The target was a peptidase from a Flavobacteriales bacterium, possibly a single domain of it: MTSIVLSLILMTTNLLHVGQVAEYYFSLHEDQLQMKFVIEKDELFNFEFEGDCNFQKTTSLCLANYIKSNSTVKMNGEKINFDLGDSYTDHGHLILYFKAELKNVEIQSISIQNQCFFEFDSDYKNRIILDLDKFHKSYLLTKGKDSIHLK

We started from this 92-residue minibinder: GIERFRIFNIEFEYDPDENSLSWDPSEEDLEELLRELRGARRYREVDRDVDFVVRRNRGRYRDVRFYISIRREEIYISYDGRYYVAPLRRIR

Folding the sequences together gives this model.
């Protein structure tokens, strides 16, 4: 037991490298669907996006457009068109808030395909955290399994 | 198939085919958990290379977050700026 505890403390220090994953937190705030995107900021230096997009000097709009182009979210069979709201840096993470208006707040089905970052790192992971009234479920998406369908 | 895990009075369902984790504790369940955690070992930082992250959407305990490693059979619980670790226990 004591040995195991000491090993865990040492391992947590060695495992502070949390790269290769992006997180997408979905929540519903009244009639507004929110998607909070979180990525370790230093990972962006490893990505070479097409065009004039350069995250060392580029605004959050460039990353937001990339995310919207490489993922699809449907609620009740209808595609959600997100707009970028706030963005900021917090403890080494870049955070983007996306918003969409929902006319019907009762969500009966969710479909998500997310292919972000796989062209840069085939081992990349996209964690989907559903934090909605009746959907409390988390998924880990990979290149080999990049989609969910939930009813 | 579906695998079930427990920490104290809270259950999680892991679906390896979907690579997903489900849970739905009451506020009363969360209150009981937080009472039990007062005596538990505390960690300053959590290994975020875990399999799943889950939390409540609304309510008093929306800041309670669970970080779950199926591979290591461990759960990290974040509340009020503090982190706690415990083993995941399989149930029937």

The site lay mostly on the target's strands, around Tyr25, Arg127 to Asp131 and His136 to Leu140, with Lys145 in a loop. The binder's third strand paired with the backbone of target Ser138 and Leu140, and its fourth strand lay alongside. Every structure and outcome here was computed, so treat the effects as likely but unverified predictions.

## Mutant 1

We began with p.Asp47Tyr, p.Val53Tyr and p.Asn57Asp. Binder Asp47 had no steady contact, Val53 rested against target Arg127 and bonded to the Ser138 backbone, and Asn57 hydrogen-bonded to target Asp131.

Relative to the start, predicted binding deteriorated sharply, and the model could not place the binder reliably. Tyrosine may have been too large at 53, or the new aspartate may have repelled target Asp131. We kept the starting design.

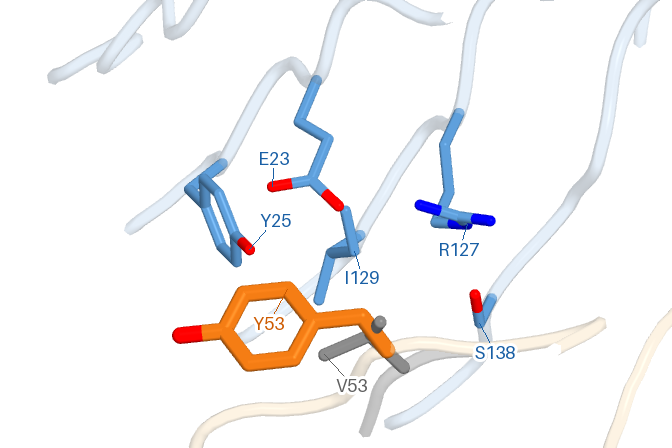
Here p.Val53Tyr is overlaid on the starting pose near target Tyr25, Arg127 and Ser138, with the old side chain gray, the new one orange and target residues blue. In every panel, a dashed line is a polar contact in that particular model; the text counts only contacts that most of the models share.

## Mutant 2

Next came p.Val50Ile and p.Arg55Leu. Binder Val50 bonded through its backbone to target Arg127, while Arg55 only grazed target Tyr25 and Asp131.

For this binder, predicted association was favored over the start, making it the current lead. The pose shifted and Ile50 kept the backbone bond. Leu55 and Val53 now packed against target Tyr25, and binder Arg58 gained a salt bridge to target Asp131 and a hydrogen bond to His136. Binder Asn57 stopped packing against that aspartate. Leucine plausibly suited the aromatic ring better than arginine, though either mutation could have contributed.

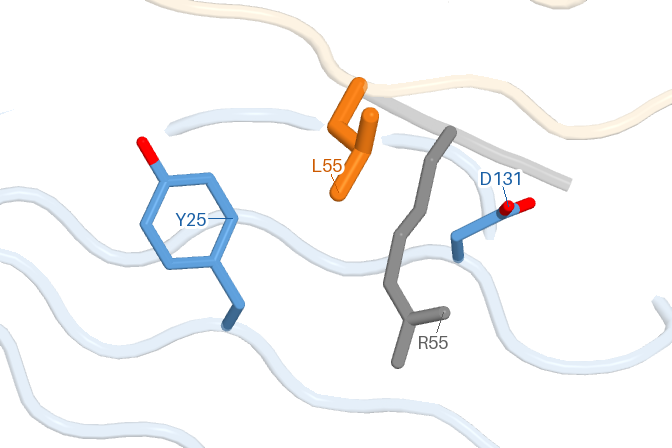
This is p.Arg55Leu beside target Tyr25 and Asp131.

## Mutant 3

Consider p.Asp17Glu, p.Glu18Asp and p.Asp24Ser. Binder Asp17 brushed target Lys145, Glu18 formed a salt bridge with target Lys137 and lay against Tyr139, and Asp24 leaned on target His136.

On introducing these, we saw looser predicted binding and kept the current lead. Glu17 made a backbone bond to target Lys145, and Asp18 retained the salt bridge, but the packing against target Tyr139 and His136 disappeared. The shorter side chains at 18 and 24 probably covered less surface.

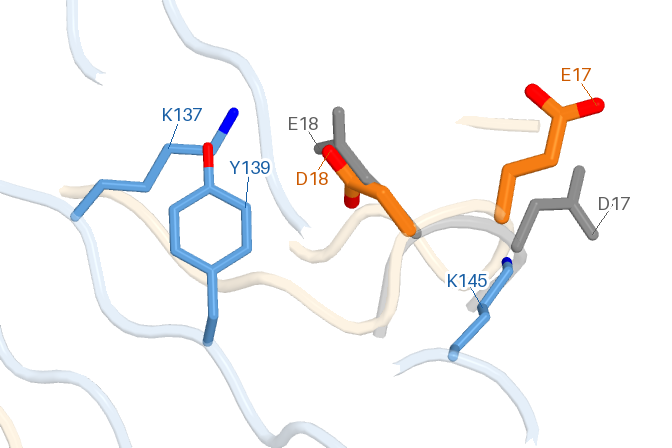
The mutations p.Glu18Asp and p.Asp17Glu appear with target Lys137, Tyr139 and Lys145.

## Mutant 4

This mutant paired p.Val53His with p.Gly81Ile. Binder Val53 sat against target Tyr25 and Arg127, while Gly81 had no lasting contact.

Against the current lead, predicted binding fell steeply, with no dependable pose. Histidine may have crowded a space suited to valine, although replacing a loop glycine could also have strained the fold.

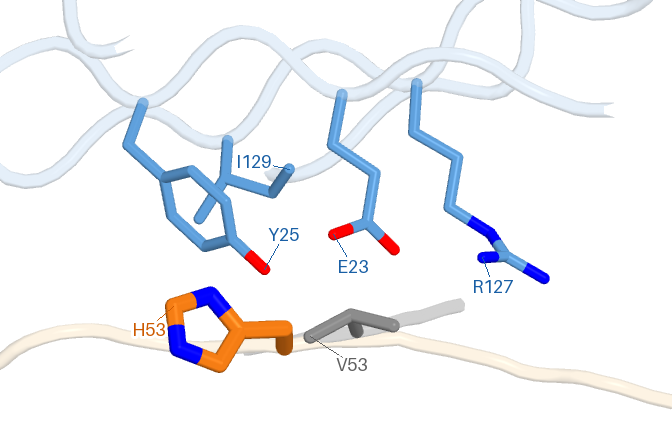
Here p.Val53His is overlaid on the earlier pose near target Glu23, Tyr25 and Arg127.

## Mutant 5

Then came p.Leu21His and p.Ser78His. Binder Leu21 paired backbone to backbone with target Ser138, and Ser78 made no stable contact.

Predicted association was strongly disfavored relative to the current lead, and the binder's placement was uncertain. Histidine can make the same backbone bonds as leucine, so the trouble may have been a polar ring disturbing the packing that supported this strand.

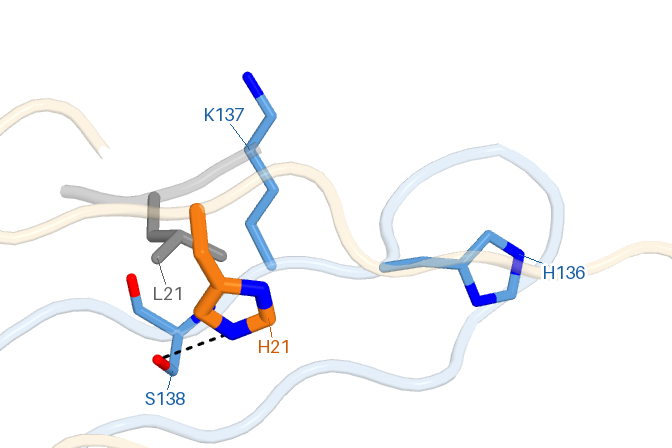
This is p.Leu21His beside target His136, Lys137 and Ser138.

## Mutant 6

Now take p.Arg48Met and p.Phe52Arg. Binder Arg48 had no steady partner in the current lead, while Phe52 lay against target Ser138 and Tyr139.

With these, we saw far looser predicted binding and no trustworthy pose. Arginine at 52 would replace a hydrophobic ring with a positive charge near target Arg127, a plausible cause that was not tested alone.

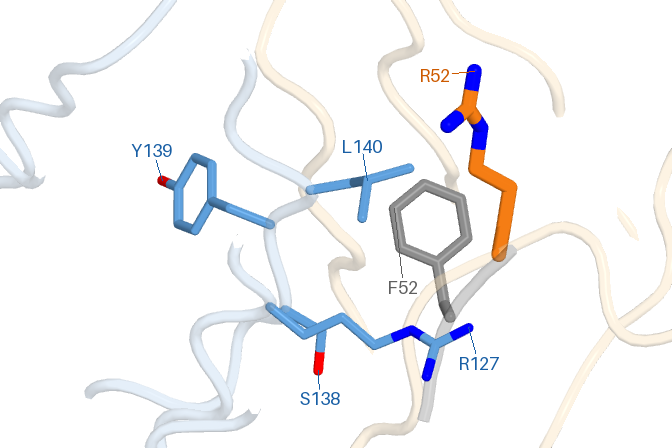
Here p.Phe52Arg is overlaid on the earlier pose among target Arg127, Ser138, Tyr139 and Leu140.

## Mutant 7

This one combined p.Leu21Phe and p.Val53His. Both original binder residues hydrogen-bonded to target Ser138, and Val53 also touched target Tyr25 and Arg127.

Compared with the current lead, predicted binding deteriorated badly, leaving no reliable pose. Every ring tried at 21 or 53 had accompanied a large loss, suggesting limited room, though each came with other mutations.

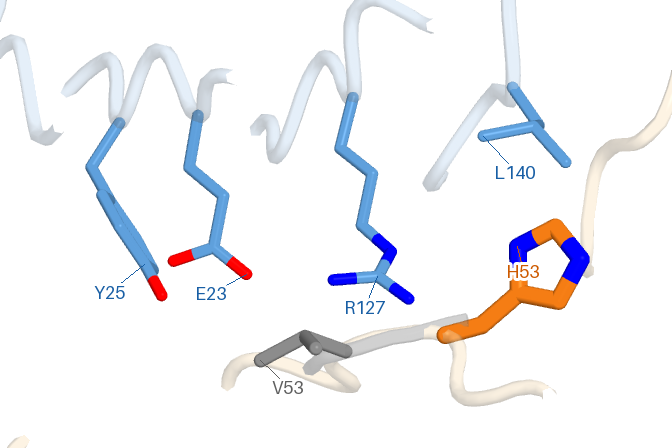
The overlay on the earlier pose shows p.Val53His with target Tyr25, Arg127 and Leu140.

## Mutant 8

Next were p.Ile50Gln and p.Leu55Tyr. Binder Ile50 made a backbone bond to target Arg127, and Leu55 rested on target Tyr25.

For this binder, modelled association was heavily disfavored against the current lead, and no convincing pose emerged. Glutamine may have been too polar at 50, or a rigid ring at 55 may have fitted poorly against target Tyr25.

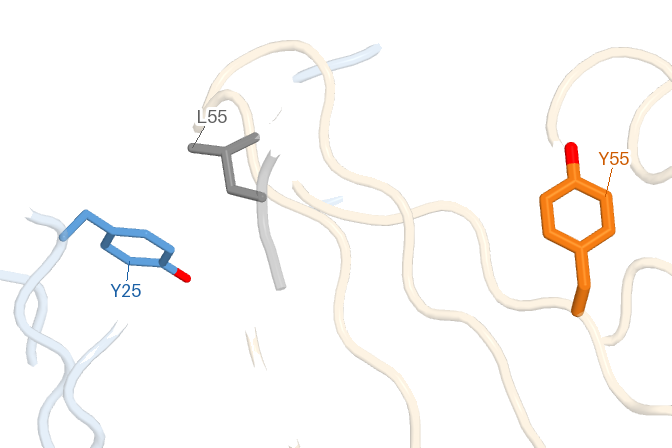
Here p.Leu55Tyr is overlaid on the earlier pose beside target Tyr25.

## Mutant 9

We moved to p.Phe52His and p.Arg56Gln. Binder Phe52 contacted target Ser138 and Tyr139, while Arg56 skimmed target Leu130, Asp131, His136 and Lys137.

Introducing them gave much looser predicted binding than the current lead, without a dependable pose. Histidine kept a ring at 52 but, like arginine, added polarity. Losing the positive charge near target Asp131 may also have mattered.

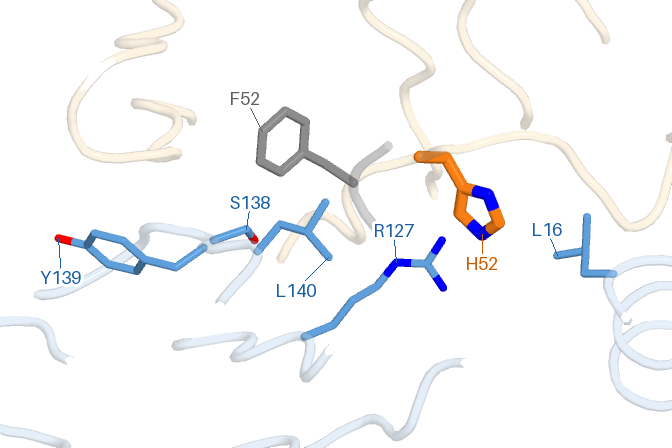
Here p.Phe52His is overlaid on the earlier pose near target Ser138, Tyr139 and Leu140.

## Mutant 10

This mutant carried p.Ser20Asn and p.Arg48Phe. Binder Ser20 nestled against target Tyr139, and Arg48 lacked a steady contact.

Relative to the current lead, predicted binding dropped sharply, and the pose was unresolved. Asparagine may have crowded target Tyr139. Both hydrophobic replacements at 48 had also accompanied large losses, which the contacts did not explain.

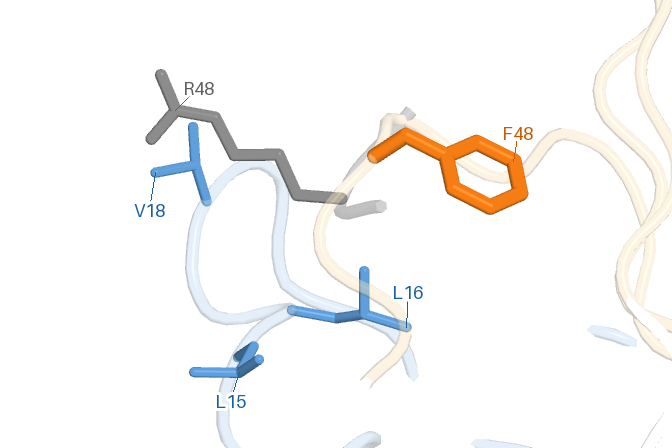
Here p.Arg48Phe is overlaid on the earlier pose near target Leu15, Leu16 and Val18.

## Mutant 11

Now consider p.Leu21Ile and p.Trp23Tyr. Binder Leu21 paired with the backbone of target Ser138, and Trp23 lightly touched target His136.

Predicted association was favored, and this became the current lead. Both contacts persisted. Binder Phe52 traded target Ser138 for Leu140, and binder Ser22 lost its packing against target Lys137. Isoleucine is hydrophobic and, being β-branched, favors strands, so it may have steadied the pairing, though the smaller ring at 23 could also have helped.

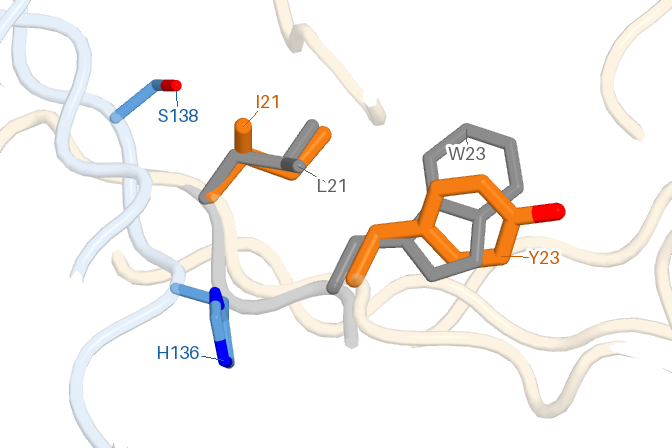
The mutations p.Leu21Ile and p.Trp23Tyr appear with target His136 and Ser138.

## Mutant 12

Then came p.Asn19Asp and p.Leu55Pro. Binder Asn19 paired with target Leu140 and made a further hydrogen bond to its backbone, while Leu55 lay on target Tyr25.

With these we saw far looser predicted binding than the current lead, and no reliable placement. Aspartate lacks asparagine's side-chain hydrogen-bond donor, and proline disrupts strands, so either could have been responsible.

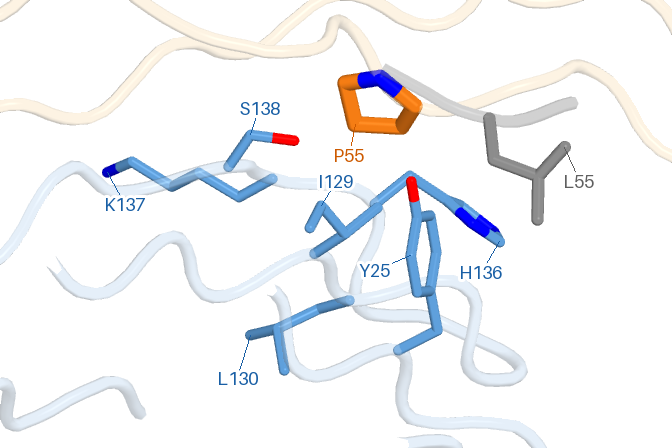
Here p.Leu55Pro is overlaid on the earlier pose near target Tyr25, Ile129 and Leu130.

## Mutant 13

We next had p.Ile10Leu, p.Ser26Thr and p.Glu32Arg. None of these binder positions touched the target steadily.

Predicted binding improved, and this mutant took over as the current lead. The new residues made no steady contact either, but binder Arg56 now bonded to the backbones of target Leu130 and His136 and packed against that histidine. Binder Arg58 lost its packing there, as did Ser20 against target Lys137. The effect was presumably indirect.

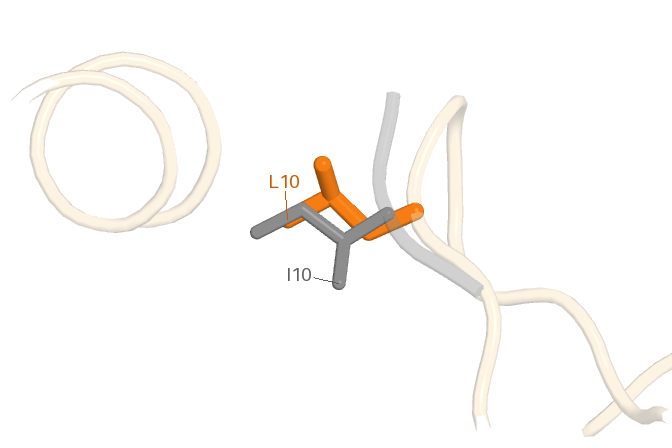
This is p.Ile10Leu, with no target residue close enough to draw.

## Mutant 14

Take p.Glu18Phe and p.Asn19His. Binder Glu18 engaged target Lys137 and Tyr139, and Asn19 bonded to target Leu140.

Predicted association was strongly disfavored relative to the current lead, with no credible pose. Phenylalanine cannot form the salt bridge, and histidine may have lacked asparagine's bonding geometry.

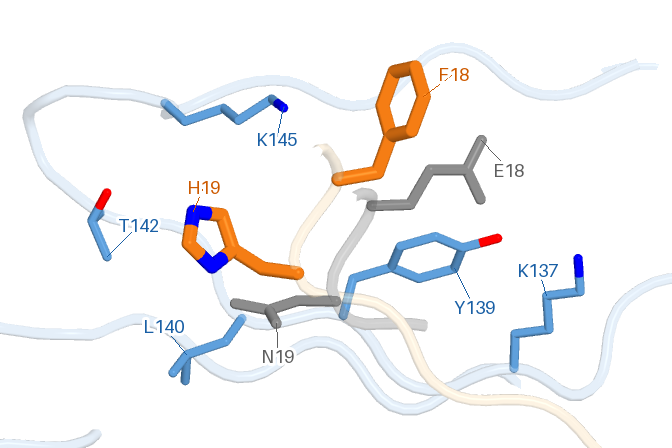
The mutations p.Asn19His and p.Glu18Phe appear with target Lys137, Tyr139 and Leu140.

## Mutant 15

Next came p.Ile50Leu and p.Arg65Leu. Binder Ile50 both bonded to and packed against target Arg127. Binder Arg65 hydrogen-bonded to target Tyr25 but sat near the similarly charged Lys36.

Introducing these gave looser predicted binding, so the current lead stayed. Leu50 kept only the backbone bond, and Leu65 just grazed target Tyr25. Those losses apparently outweighed both the relief of repulsion and new contacts from binder Asn57 to target Asp131 and binder Tyr67 to target Leu16.

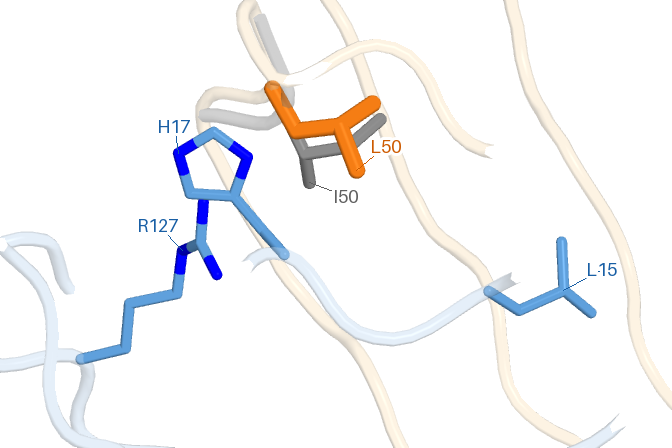
Here p.Ile50Leu appears near target Leu15, His17 and Arg127, with the earlier binder overlaid on the new pose.

## Mutant 16

This mutant paired p.Phe12Ile with p.Glu74Ile, at binder strand positions without stable target contacts.

Predicted binding improved over the current lead, and both mutations were carried forward. Neither isoleucine made a steady contact, so the interface did not explain the gain. Their preference for strands may have firmed up the binder's sheet.

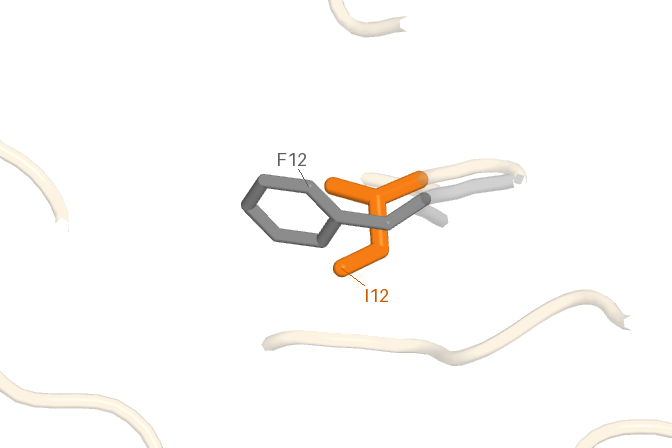
This is p.Phe12Ile, with no target residue near enough to show.

## Mutant 17

Here we had p.Asn19Leu, p.Arg65Leu and p.Val85Ile. Binder Asn19 bonded to target Leu140 and Arg65 to target Tyr25, while Val85 had no steady partner.

Modelled association was heavily disfavored against the current lead. Leu19 kept the backbone pairing but lost the additional bond, Leu65 scarcely reached target Tyr25, and binder Tyr23 no longer paired with target His136. Binder Arg56 swapped packing for a salt bridge at target Asp131, and Asn57 bonded there too, but that apparently could not offset the weakened strand edge.

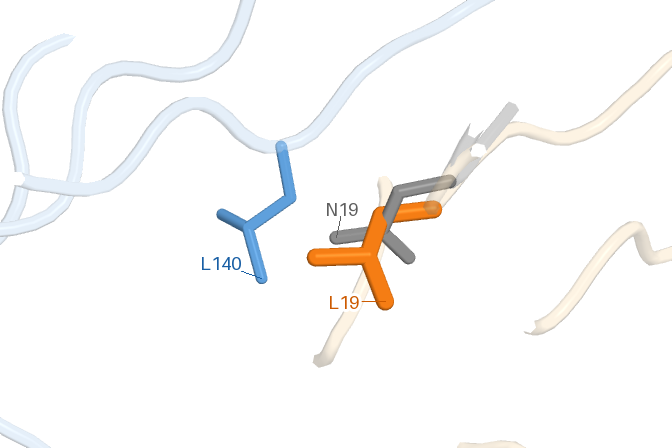
This is p.Asn19Leu beside target Leu140.

## Mutant 18

Consider p.Phe8Arg, p.Asn19Leu and p.Gly39Arg. Of the original binder residues, only Asn19 steadily touched the target, at Leu140.

With these, we saw far looser predicted binding than the current lead. The new arginines made no steady contact, and Leu19 again kept only the backbone pairing. Binder Ser22, Tyr23 and Arg56 lost their respective contacts with target Lys137, His136 and Leu130, although binder Arg58 gained packing against the histidine. The recurring pattern suggested that asparagine's side chain helped hold the strand in place.

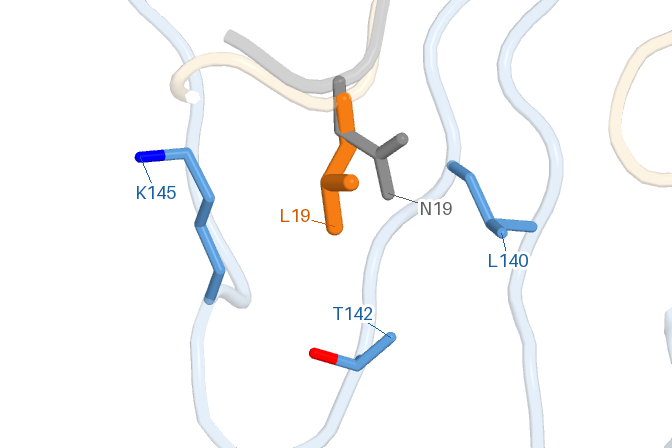
Here p.Asn19Leu appears with target Leu140, Thr142 and Lys145.

## The final design

The best design was mutant 16, which also carried the mutations of mutants 2, 11 and 13. It had a confidently modelled interface and far better predicted binding than the start.

Its sequence was: GIERFRIFNLEIEYDPDENSISYDPTEEDLERLLRELRGARRYREVDRDIDFVVLRNRGRYRDVRFYISIRREIIYISYDGRYYVAPLRRIR

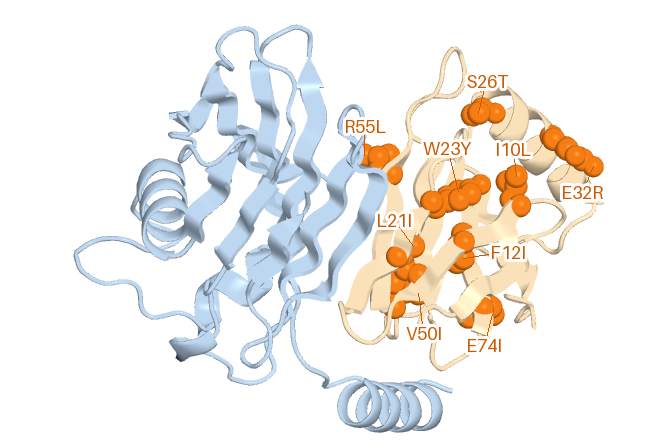
The whole final complex shows the target in pale blue, the binder in pale orange and the side chains changed from the start as orange spheres.

So what did this target want? The predictions favored strand pairing, with binder Asn19, Ile21 and Tyr23 running along target Leu140, Ser138 and His136. They favored a side-chain amide at 19 and a branched aliphatic residue at 21. Beside that strand they favored hydrophobic packing, with binder Ile50 against target Arg127, Phe52 against target Tyr139 and Leu140, and Val53 and Leu55 against target Tyr25. Long charged side chains completed the interface: binder Glu18 reached target Lys137, Arg56 and Arg58 engaged target Asp131 and His136, and Arg65 bonded to target Tyr25.

The predictions disfavored replacing binder Asn19, putting rings at 21, 53 or 55, proline at 55, or polar residues at 50 and 52, and shortening the side chains at 18, 24 or 65. Since every mutant combined mutations, these preferences remained inferences about individual positions.